# Fitting a minibinder to a Deinococcus thioredoxin family protein

The surface this binder covers on its target, a thioredoxin family protein from Deinococcus, has three parts: the end of a helix, a glycine-rich loop and a neighbouring strand. The binder is a 66-residue protein with three helices. All structures and outcomes here are computed, and none has been confirmed by experiment.

Target sequence: MRDQVRHLTDHDFDTAVQSGKWVVHFTSNNCPPCKAVKAIMAQLSGELPELSFGELNANDNLKTVMVQQVGGYPTVILYANGRPVDLLYGSKSASIYREKAQALAARG

Starting binder sequence: MKEREKIRIFKKAYSPGGKENLSEAIKNFKIQLKASEKYPDDPDLKKARKVAEELLKELEKELAAQ

Backbone model:
């Protein structure tokens, strides 16, 4: 398969992230920097198959965006068993996302 | 997750980058609050609105301090 980024919605977000190690990209329709982050998430999903990668569009999923307190786009939140353990606001370099994702993967 | 812990995490995320980042986050939370008026009786959104209002106060306080 080409990439392993799952499209999450208000209907499946909680169930999906409640277990395991998740990297979730919160994006929106009018967000040019989100395109770069989407490409990075797709690449990392191939590099780190032990992690689950998700993407959620804020324009269609207000409930999750508000419950997770996402205040801007792009935002990447890292989850361990449903608990947010890191939050990256704004477009970051691929090396920063890789470093944080590798740290998540290494957690016991 | 306790509401205070969420506020700390998100405040830390939006504070670097100075006044422009804080202003953008404040604007986005206000947009979210307005959009949520569509669902006034959803219990999850009622709770989320309260947390967002508290977070907004903290972000505005931080913006004024910079």
């Amino acid at each position: 398969m080409r990439d392993q980024v799952r499209h999450l919605t208000d209907h499946d977000f909680d169930t999906a992230v409640q277990s395991g190690k998740w990297v979730v990209h919160f994006t929106s329709n009018n967000c040019p920097p989100c395109k770069a982050v989407k490409a990075i998430m797709a690449q990392l999903s191939g590099e780190l198959p032990e992690l689950s990668f998700g993407e959620l569009n804020a324009n269609d999923n207000l409930k999750t965006v508000m419950v997770q307190q996402v205040g801007g786009y792009p935002t990447v939140i890292l989850y361990a068993n449903g608990r947010p353990v890191d939050l990256l606001y704004g477009s970051k370099s691929a090396s920063i996302y890789r470093e944080k994702a590798q740290a998540l993967a290494a957690r016991g | 997750m306790k509401e205070r812990e969420k506020i700390r995490i998100f405040k830390k995320a939006y504070s670097p980058g100075g006044k422009e980042n804080l202003s953008e986050a404040i604007k986005n939370f206000k947009i979210q609050l307005k959009a949520s008026e569509k669902y006034p009786d959803d219990p999850d959104l009622k709770k989320a609105r309260k947390v967002a209002e508290e977070l907004l106060k903290e972000l505005e306080k931080e913006l004024a301090a910079q």

On the target, the helix contributes L62 to Q68, the loop runs from Q69 to Y73, and the strand region spans R83 to Y89. The binder's first helix faces the strand and loop, its second runs from Y89 across the loop to the target helix, and its third lies along K63, M66 and Q69. Each round makes substitutions in the current lead, the best design so far, and is judged against it. Substitutions are always in the binder.

## The loop backbone and the strand

Round 1 makes Q32N in the second helix, where the glutamine rests against target M66 and hydrogen bonds to the backbone of V70. The predicted outcome is a gain in binding. Asparagine keeps both contacts, so they do not explain the difference, although a shorter amide may give up less flexibility to make the same bond. Q32N is carried forward.

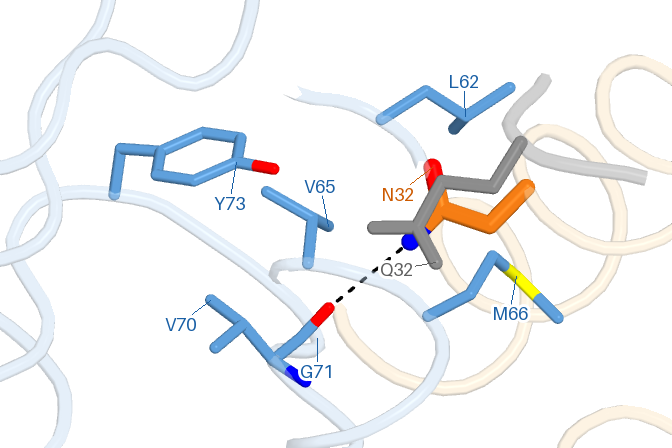
Q32N near target M66 and V70, with the old side chain gray, the new one orange and target residues blue. These views use one predicted model apiece and draw its polar contacts as dashes; the text goes by what most predictions agree on, which may be fewer bonds.

Round 2 combines I9F and E60K. In the first helix, I9 touches target V85 and D86, while E60 in the third has no lasting contact. The pair is predicted to bind far better than the current lead. F9 spans target P84 through L87, and K60 remains out of contact. Binder Y14 also gains contacts with target Q69 and L87, and A25 a backbone hydrogen bond to Y89. A broad ring covering the strand is the likelier cause, though neither substitution is tested alone. Both are kept.

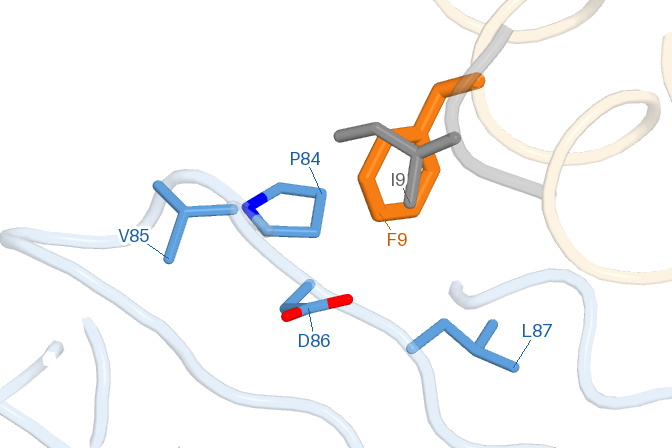
I9F beside target P84, V85, D86 and L87.

Round 3 pairs F9L with A25L. F9 covers the strand, and A25 in the second helix lies against target Y89 with a backbone hydrogen bond to it. Together they are expected to weaken the complex greatly. L9 reaches only P84, while L25 touches G71 and Y89 but lacks the bond. Reduced strand coverage and crowding near Y89 could each contribute, and the lead stands.

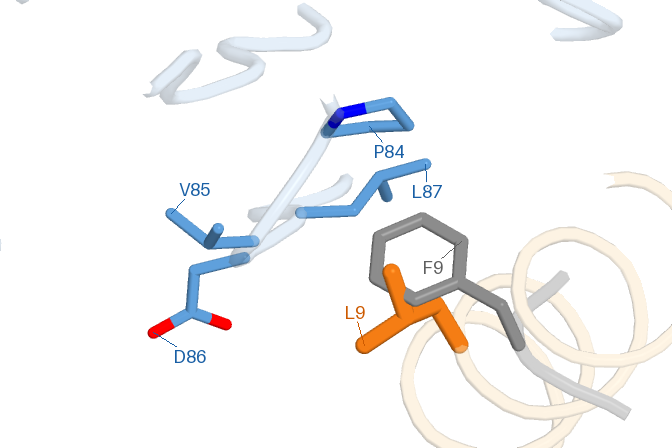
F9L beside target P84, V85, D86 and L87.

Round 4 tries A25L, again at the Y89 contact, with Y14I. The first-helix tyrosine hydrogen bonds to the backbone of target Q69 and G71 and touches G71, L87 and Y89. The computed outcome is a large loss of binding. I14 makes no consistent contact, and L25 again lacks the backbone bond. Isoleucine probably cannot bridge loop and strand as tyrosine does, but its effect cannot be separated from that of A25L.

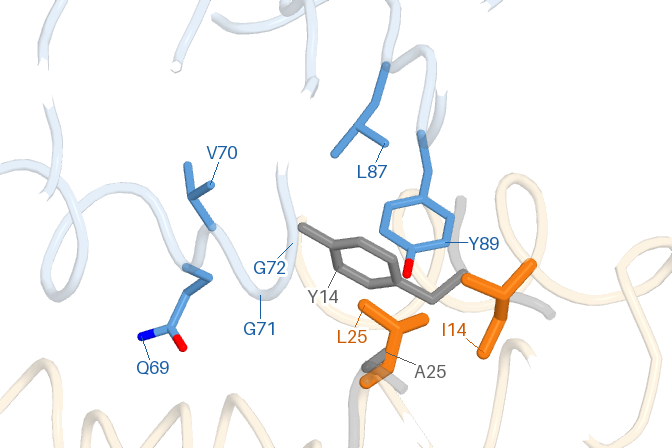
Y14I and A25L among target Q69, G71, L87 and Y89.

Round 5 makes N28Q in the second helix, where the asparagine lies against target G71 and hydrogen bonds to its backbone. Predicted binding is about equal to that of the current lead. Q28 gives up the bond but stretches along G71, G72 and Y73, which may compensate. N28 stays.

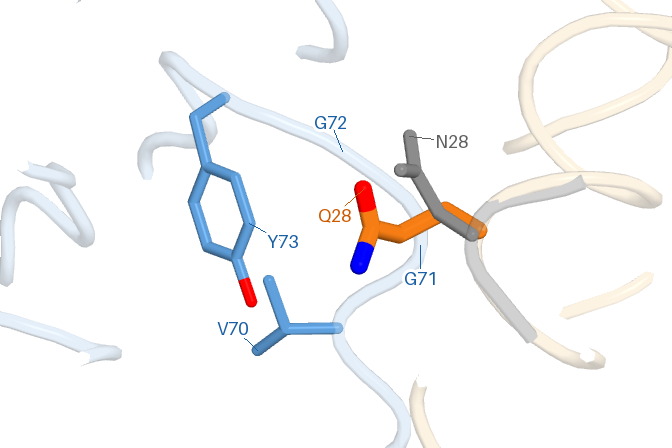
N28Q beside target G71, G72 and Y73.

Round 6 tests F9M alone, replacing the ring that spans target P84 to L87. It is expected to weaken the complex substantially. Methionine reaches the same four residues, yet binder Y14 loses L87 and A25 loses Y89. A flexible chain may support the surrounding interface less well than a flat, rigid ring, even when it touches the same partners.

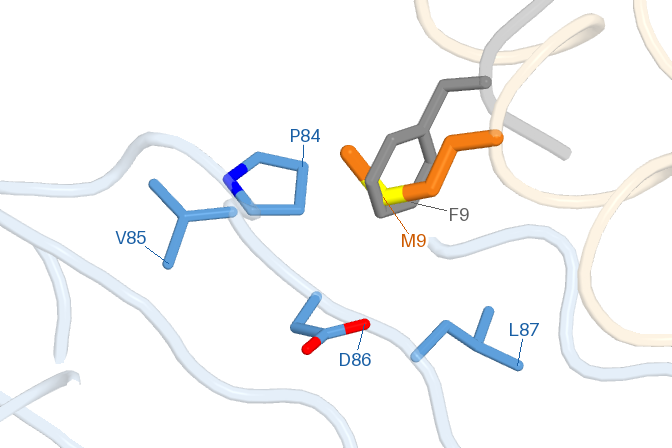
F9M beside target P84, V85, D86 and L87.

## The target helix and the surfaces beside it

Round 7 combines A13L and L45F. A13 in the first helix meets target L87, and L45 in the third sits against K63 and M66. The predicted outcome is a large loss of binding. L13 leaves L87 and only grazes Y89. F45 adds L62, but binder A35 loses that same partner. Either larger side chain could be disturbing a close fit, and neither is kept.

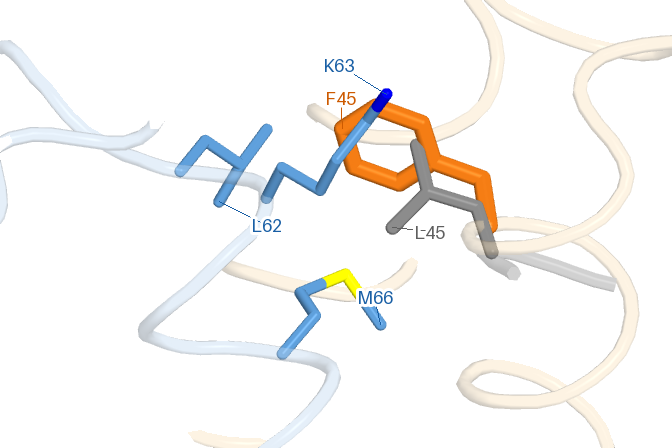
L45F beside target L62, K63 and M66.

Round 8 makes F9H, again at the ring covering the target strand. This variant is predicted to bind far worse than the current lead. H9 merely brushes V85, and the contacts of binder Y14 with L87 and of A25 with Y89 disappear. Histidine is smaller and more polar, which suggests that a ring must also be broad and hydrophobic to suit this patch.

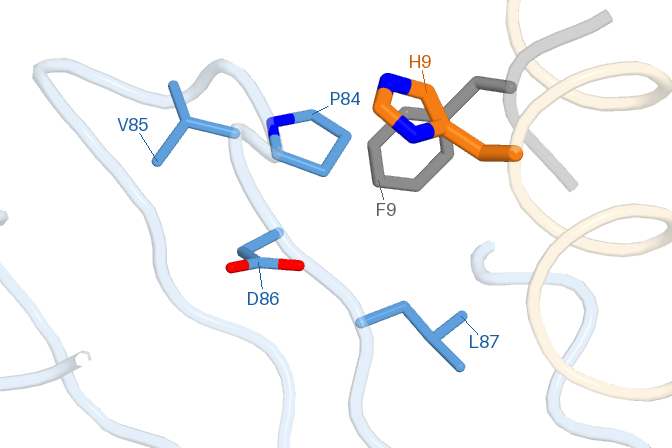
H9 from the F9H substitution, beside target P84, V85, D86 and L87.

Round 9 makes N32V, replacing the amide that hydrogen bonds to the backbone of target V70. The substitution is expected to weaken the complex. Valine nestles against V65 and M66, but its side chain cannot hydrogen bond. The added nonpolar contact apparently does not make up for the loss of a short polar group facing the loop, so N32 remains.

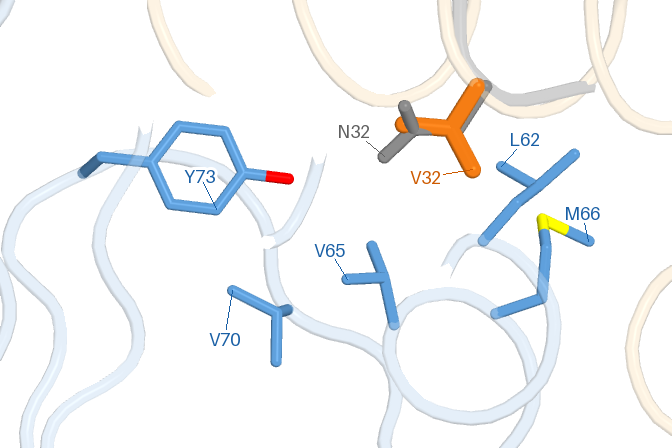
N32V near target V65, M66 and V70.

Round 10 pairs N28G with F29T in the second helix. N28 hydrogen bonds to the backbone of target G71, and F29 lies over Q69 and G71. The computed outcome is a large loss of binding. Both new residues only skim G71, and binder Y14 loses its bond to Q69. Shrinking two neighbours probably uncovers the loop, and glycine may also loosen the binder helix. The lead is unchanged.

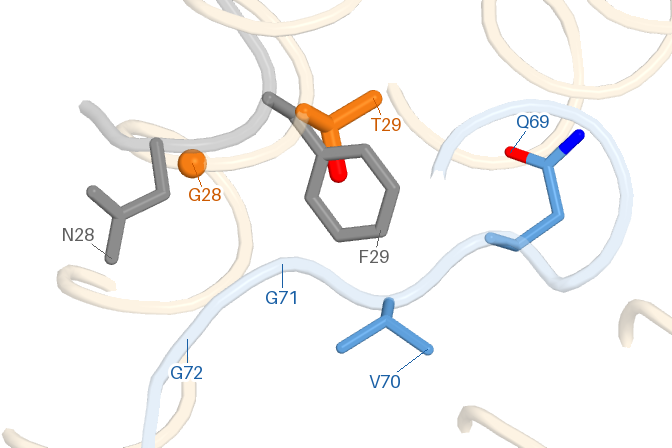
F29T and N28G beside target Q69, V70, G71 and G72.

## Around Q69 and Y89

Round 11 combines E24R and A52T. E24 in the second helix has only marginal contact with target G71 and Y89, as does A52 in the third with M66 and Q69. The pair is predicted to bind better than the current lead. R24 stays marginal, whereas T52 hydrogen bonds to Q69, and binder F29 picks up V70. The threonine hydroxyl offers the most visible explanation, but the charge reversal at position 24 may also matter. Both are carried forward.

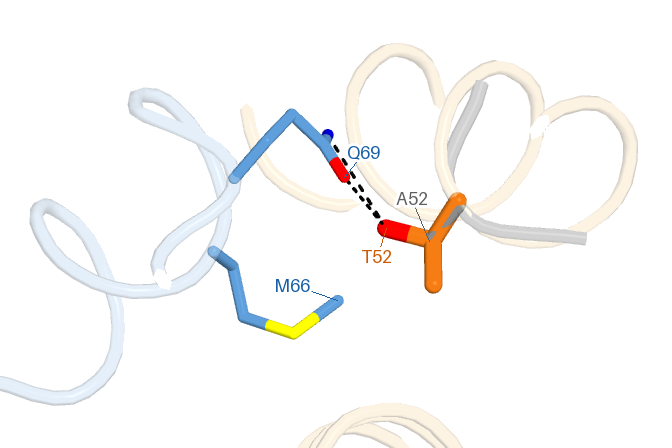
A52T beside target M66 and Q69.

Round 12 makes Y14F and F29M. Y14 ties the backbone of target Q69 and G71 to the strand, and F29 covers Q69 through G71. These substitutions are expected to weaken the complex greatly. F14 retains G71 and Y89 but loses L87 and, lacking a hydroxyl, both hydrogen bonds. M29 keeps only G71. The loop loses polar partners and cover together, which plausibly explains the result without singling out either change.

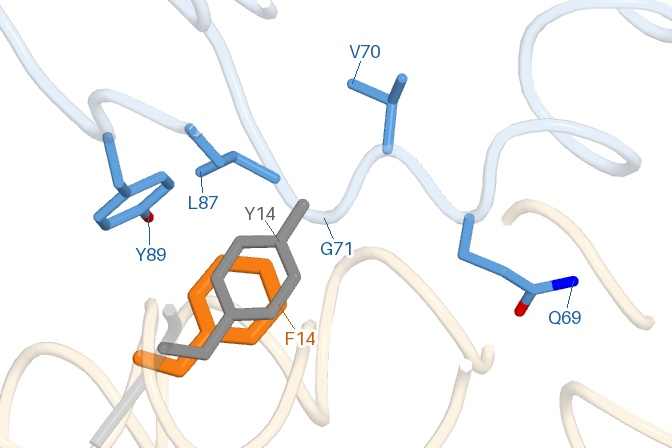
Y14F among target Q69, G71, L87 and Y89.

Round 13 pairs F9Q, at the strand contact, with T52Y, at the hydrogen bond to target Q69. The predicted outcome is a large loss of binding. Y52 bonds to the backbone of V65 and V70 and touches M66 and Q69. However, Q9 has no lasting contact, and the salt bridge from binder E5 to target R83 disappears. The other position 9 variants point toward F9Q as the likely cause, leaving the worth of Y52 unknown.

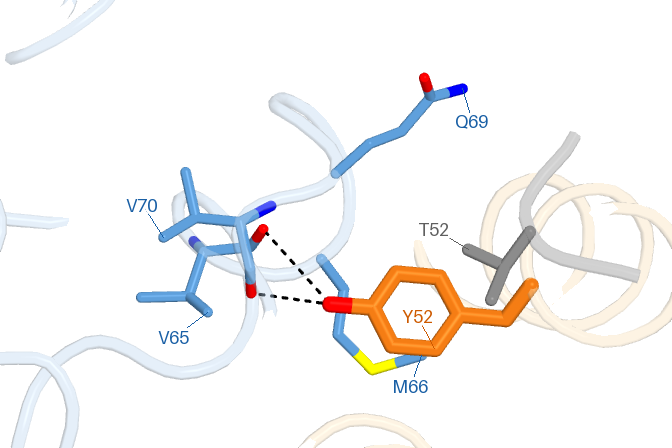
T52Y among target V65, M66, Q69 and V70.

Round 14 combines N21M and L55Y. N21 in the second helix rests on target Y89, and L55 in the third just reaches Q69. Predicted binding is far worse than that of the current lead. M21 adds a backbone hydrogen bond to Y89 and Y55 settles against Q69, but binder F10 loses Q68, and Y14 loses L87 and its bond to Q69. The bulkier residues may gain their contacts by displacing established ones. Neither is kept.

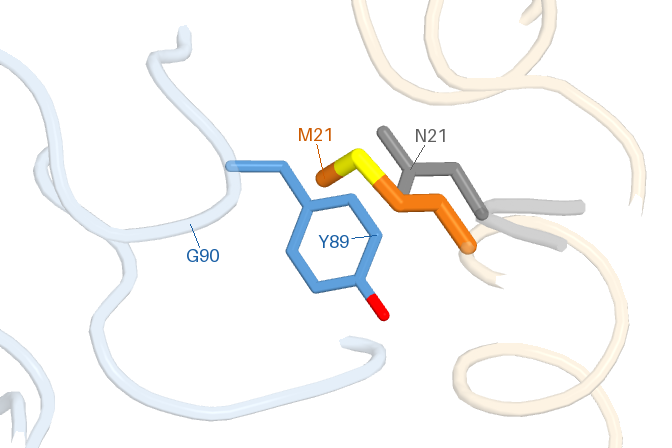
N21M beside target Y89 and G90.

Round 15 makes F10L and A25V. F10 in the first helix touches target Q68, Q69 and L87, while A25 contacts Y89 and bonds to it through the backbone. The pair is expected to leave the complex about as strong as before. L10 retains only Q69, and V25 touches G71 and Y89 without the bond. Binder N32 also loses its bond to V70 while gaining L62. The contacts do not readily explain why these losses are tolerated, and the lead stands.

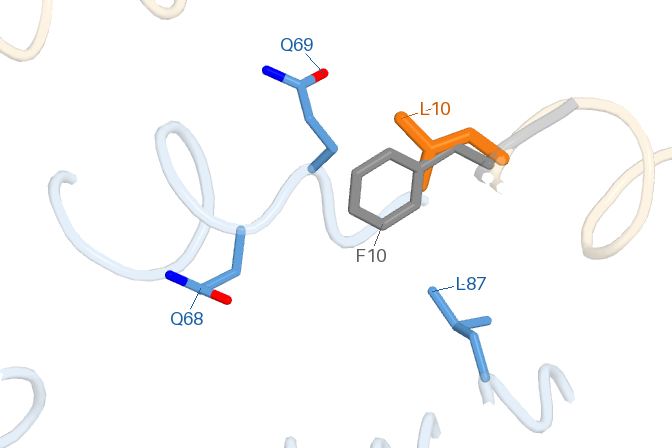
F10L near target Q68, Q69 and L87.

## The glycine loop and L87

Round 16 tests F29H alone, at the ring lying across target Q69, V70 and G71. The computed outcome is a loss of binding. H29 keeps Q69 and G71 but misses V70, and binder Y14 loses G71 and L87. In this setting the smaller, polar ring seems to support the loop and its neighbours less well, so F29 stays.

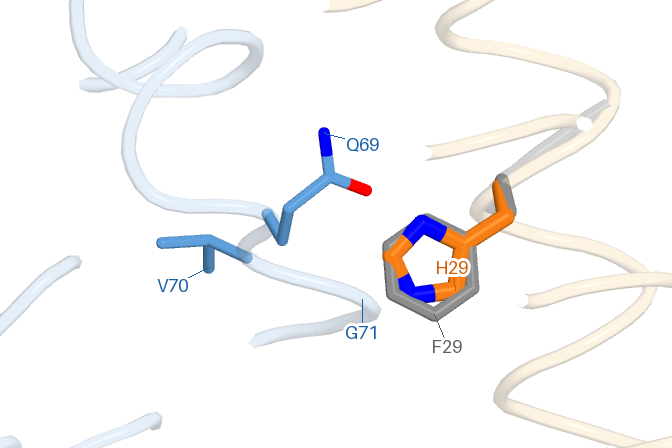
F29H beside target Q69, V70 and G71.

Round 17 makes N28S, where the asparagine touches target G71 and G72 and bonds to the G71 backbone. Predicted binding roughly matches that of the current lead. Serine still touches G71 and bonds to the G72 backbone instead. Together with N28Q, this suggests that the exposed glycines accept several polar side chains. N28 is retained.

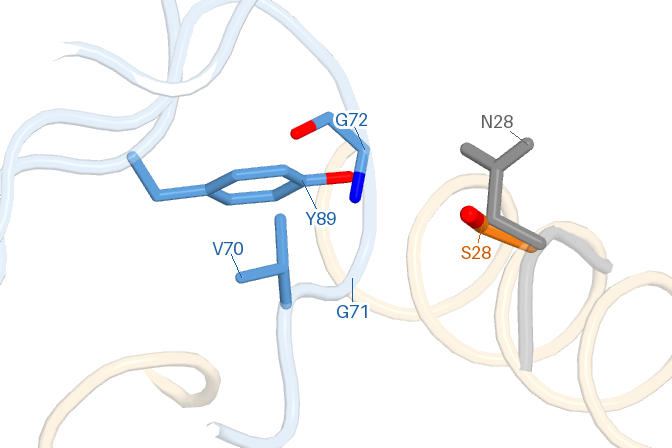
N28S beside target G71 and G72.

Round 18 pairs A13L with R49V. A13 meets target L87, and R49 in the third helix only brushes M66. The substitutions are expected to weaken the complex substantially. Both new residues keep those contacts, but binder F9 loses L87 and A25 loses Y89. That Y89 contact also vanishes in round 7, so leucine at position 13 may wedge the binder away from the strand, although it is never tested alone. The lead is unchanged.

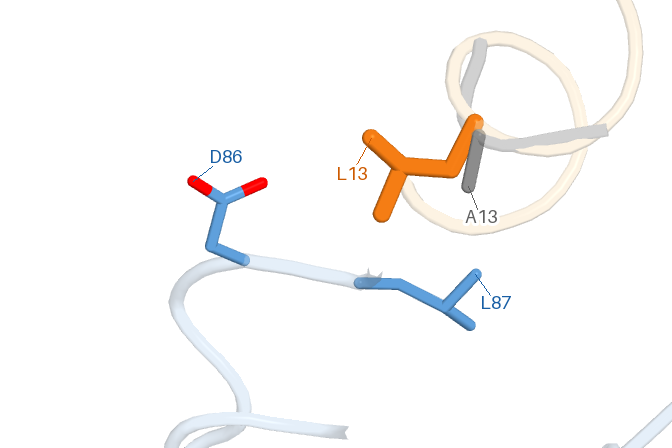
A13L beside target D86 and L87.

Round 19 combines N21D and F29H. N21 rests on target Y89, and F29 covers Q69 through G71. The predicted outcome is no real change in binding. D21 keeps Y89, and H29 again misses V70, but the neighbouring contacts lost in round 16 survive. N21D therefore appears to offset the histidine, for reasons its own contacts do not reveal. Neither substitution is adopted.

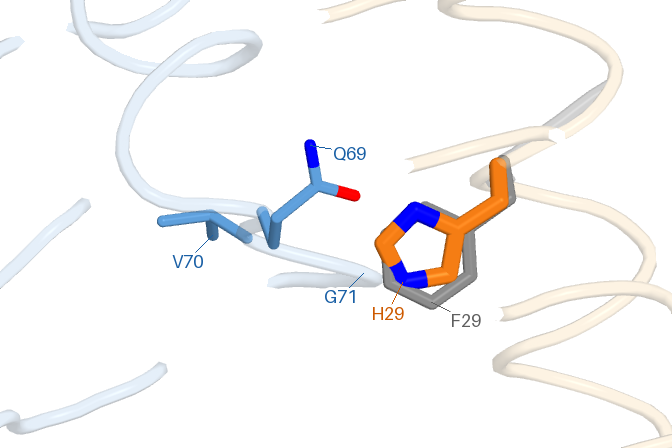
F29H near target Q69, V70 and G71.

## The whole interface

The best design overall is the lead from round 11, carrying I9F, E24R, Q32N, A52T and E60K. It is predicted to bind far better than the starting design, and its interface is modelled with confidence.

Final binder sequence: MKEREKIRFFKKAYSPGGKENLSRAIKNFKINLKASEKYPDDPDLKKARKVTEELLKELKKELAAQ

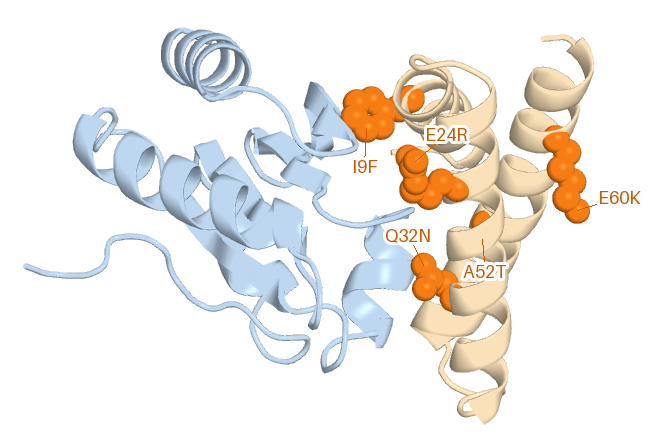
The final complex, with the target pale blue, the binder pale orange and side chains that differ from the start shown as orange spheres.

On the target strand, the predictions favor a broad hydrophobic ring at binder position 9, covering P84 to L87. Every design that replaces this phenylalanine fares far worse. Beside it they favor tyrosine at 14, whose ring meets L87 and Y89 while its hydroxyl can reach the loop backbone. Small residues look safest at 13 and 25, although valine at 25 is tolerated alongside F10L.

At the target loop, the predictions favor phenylalanine at binder position 29, a short amide at 32 facing V70, and threonine at 52 facing Q69, the last supported only in combination with E24R. Position 28 accepts asparagine, glutamine or serine. On the target helix, the modelled complex retains L45 and A48 against M66 and salt bridges from D42 and D44 to K63, though no round isolates their value.

The changes to avoid, on these predictions, are flexible or polar replacements at 9, a nonpolar replacement such as valine at 32, loss of the tyrosine at 14 and leucine at 13 or 25. The last two cautions rest on paired substitutions. Added bulk elsewhere deserves similar care, because a new contact can come at the expense of those already joining the loop and strand.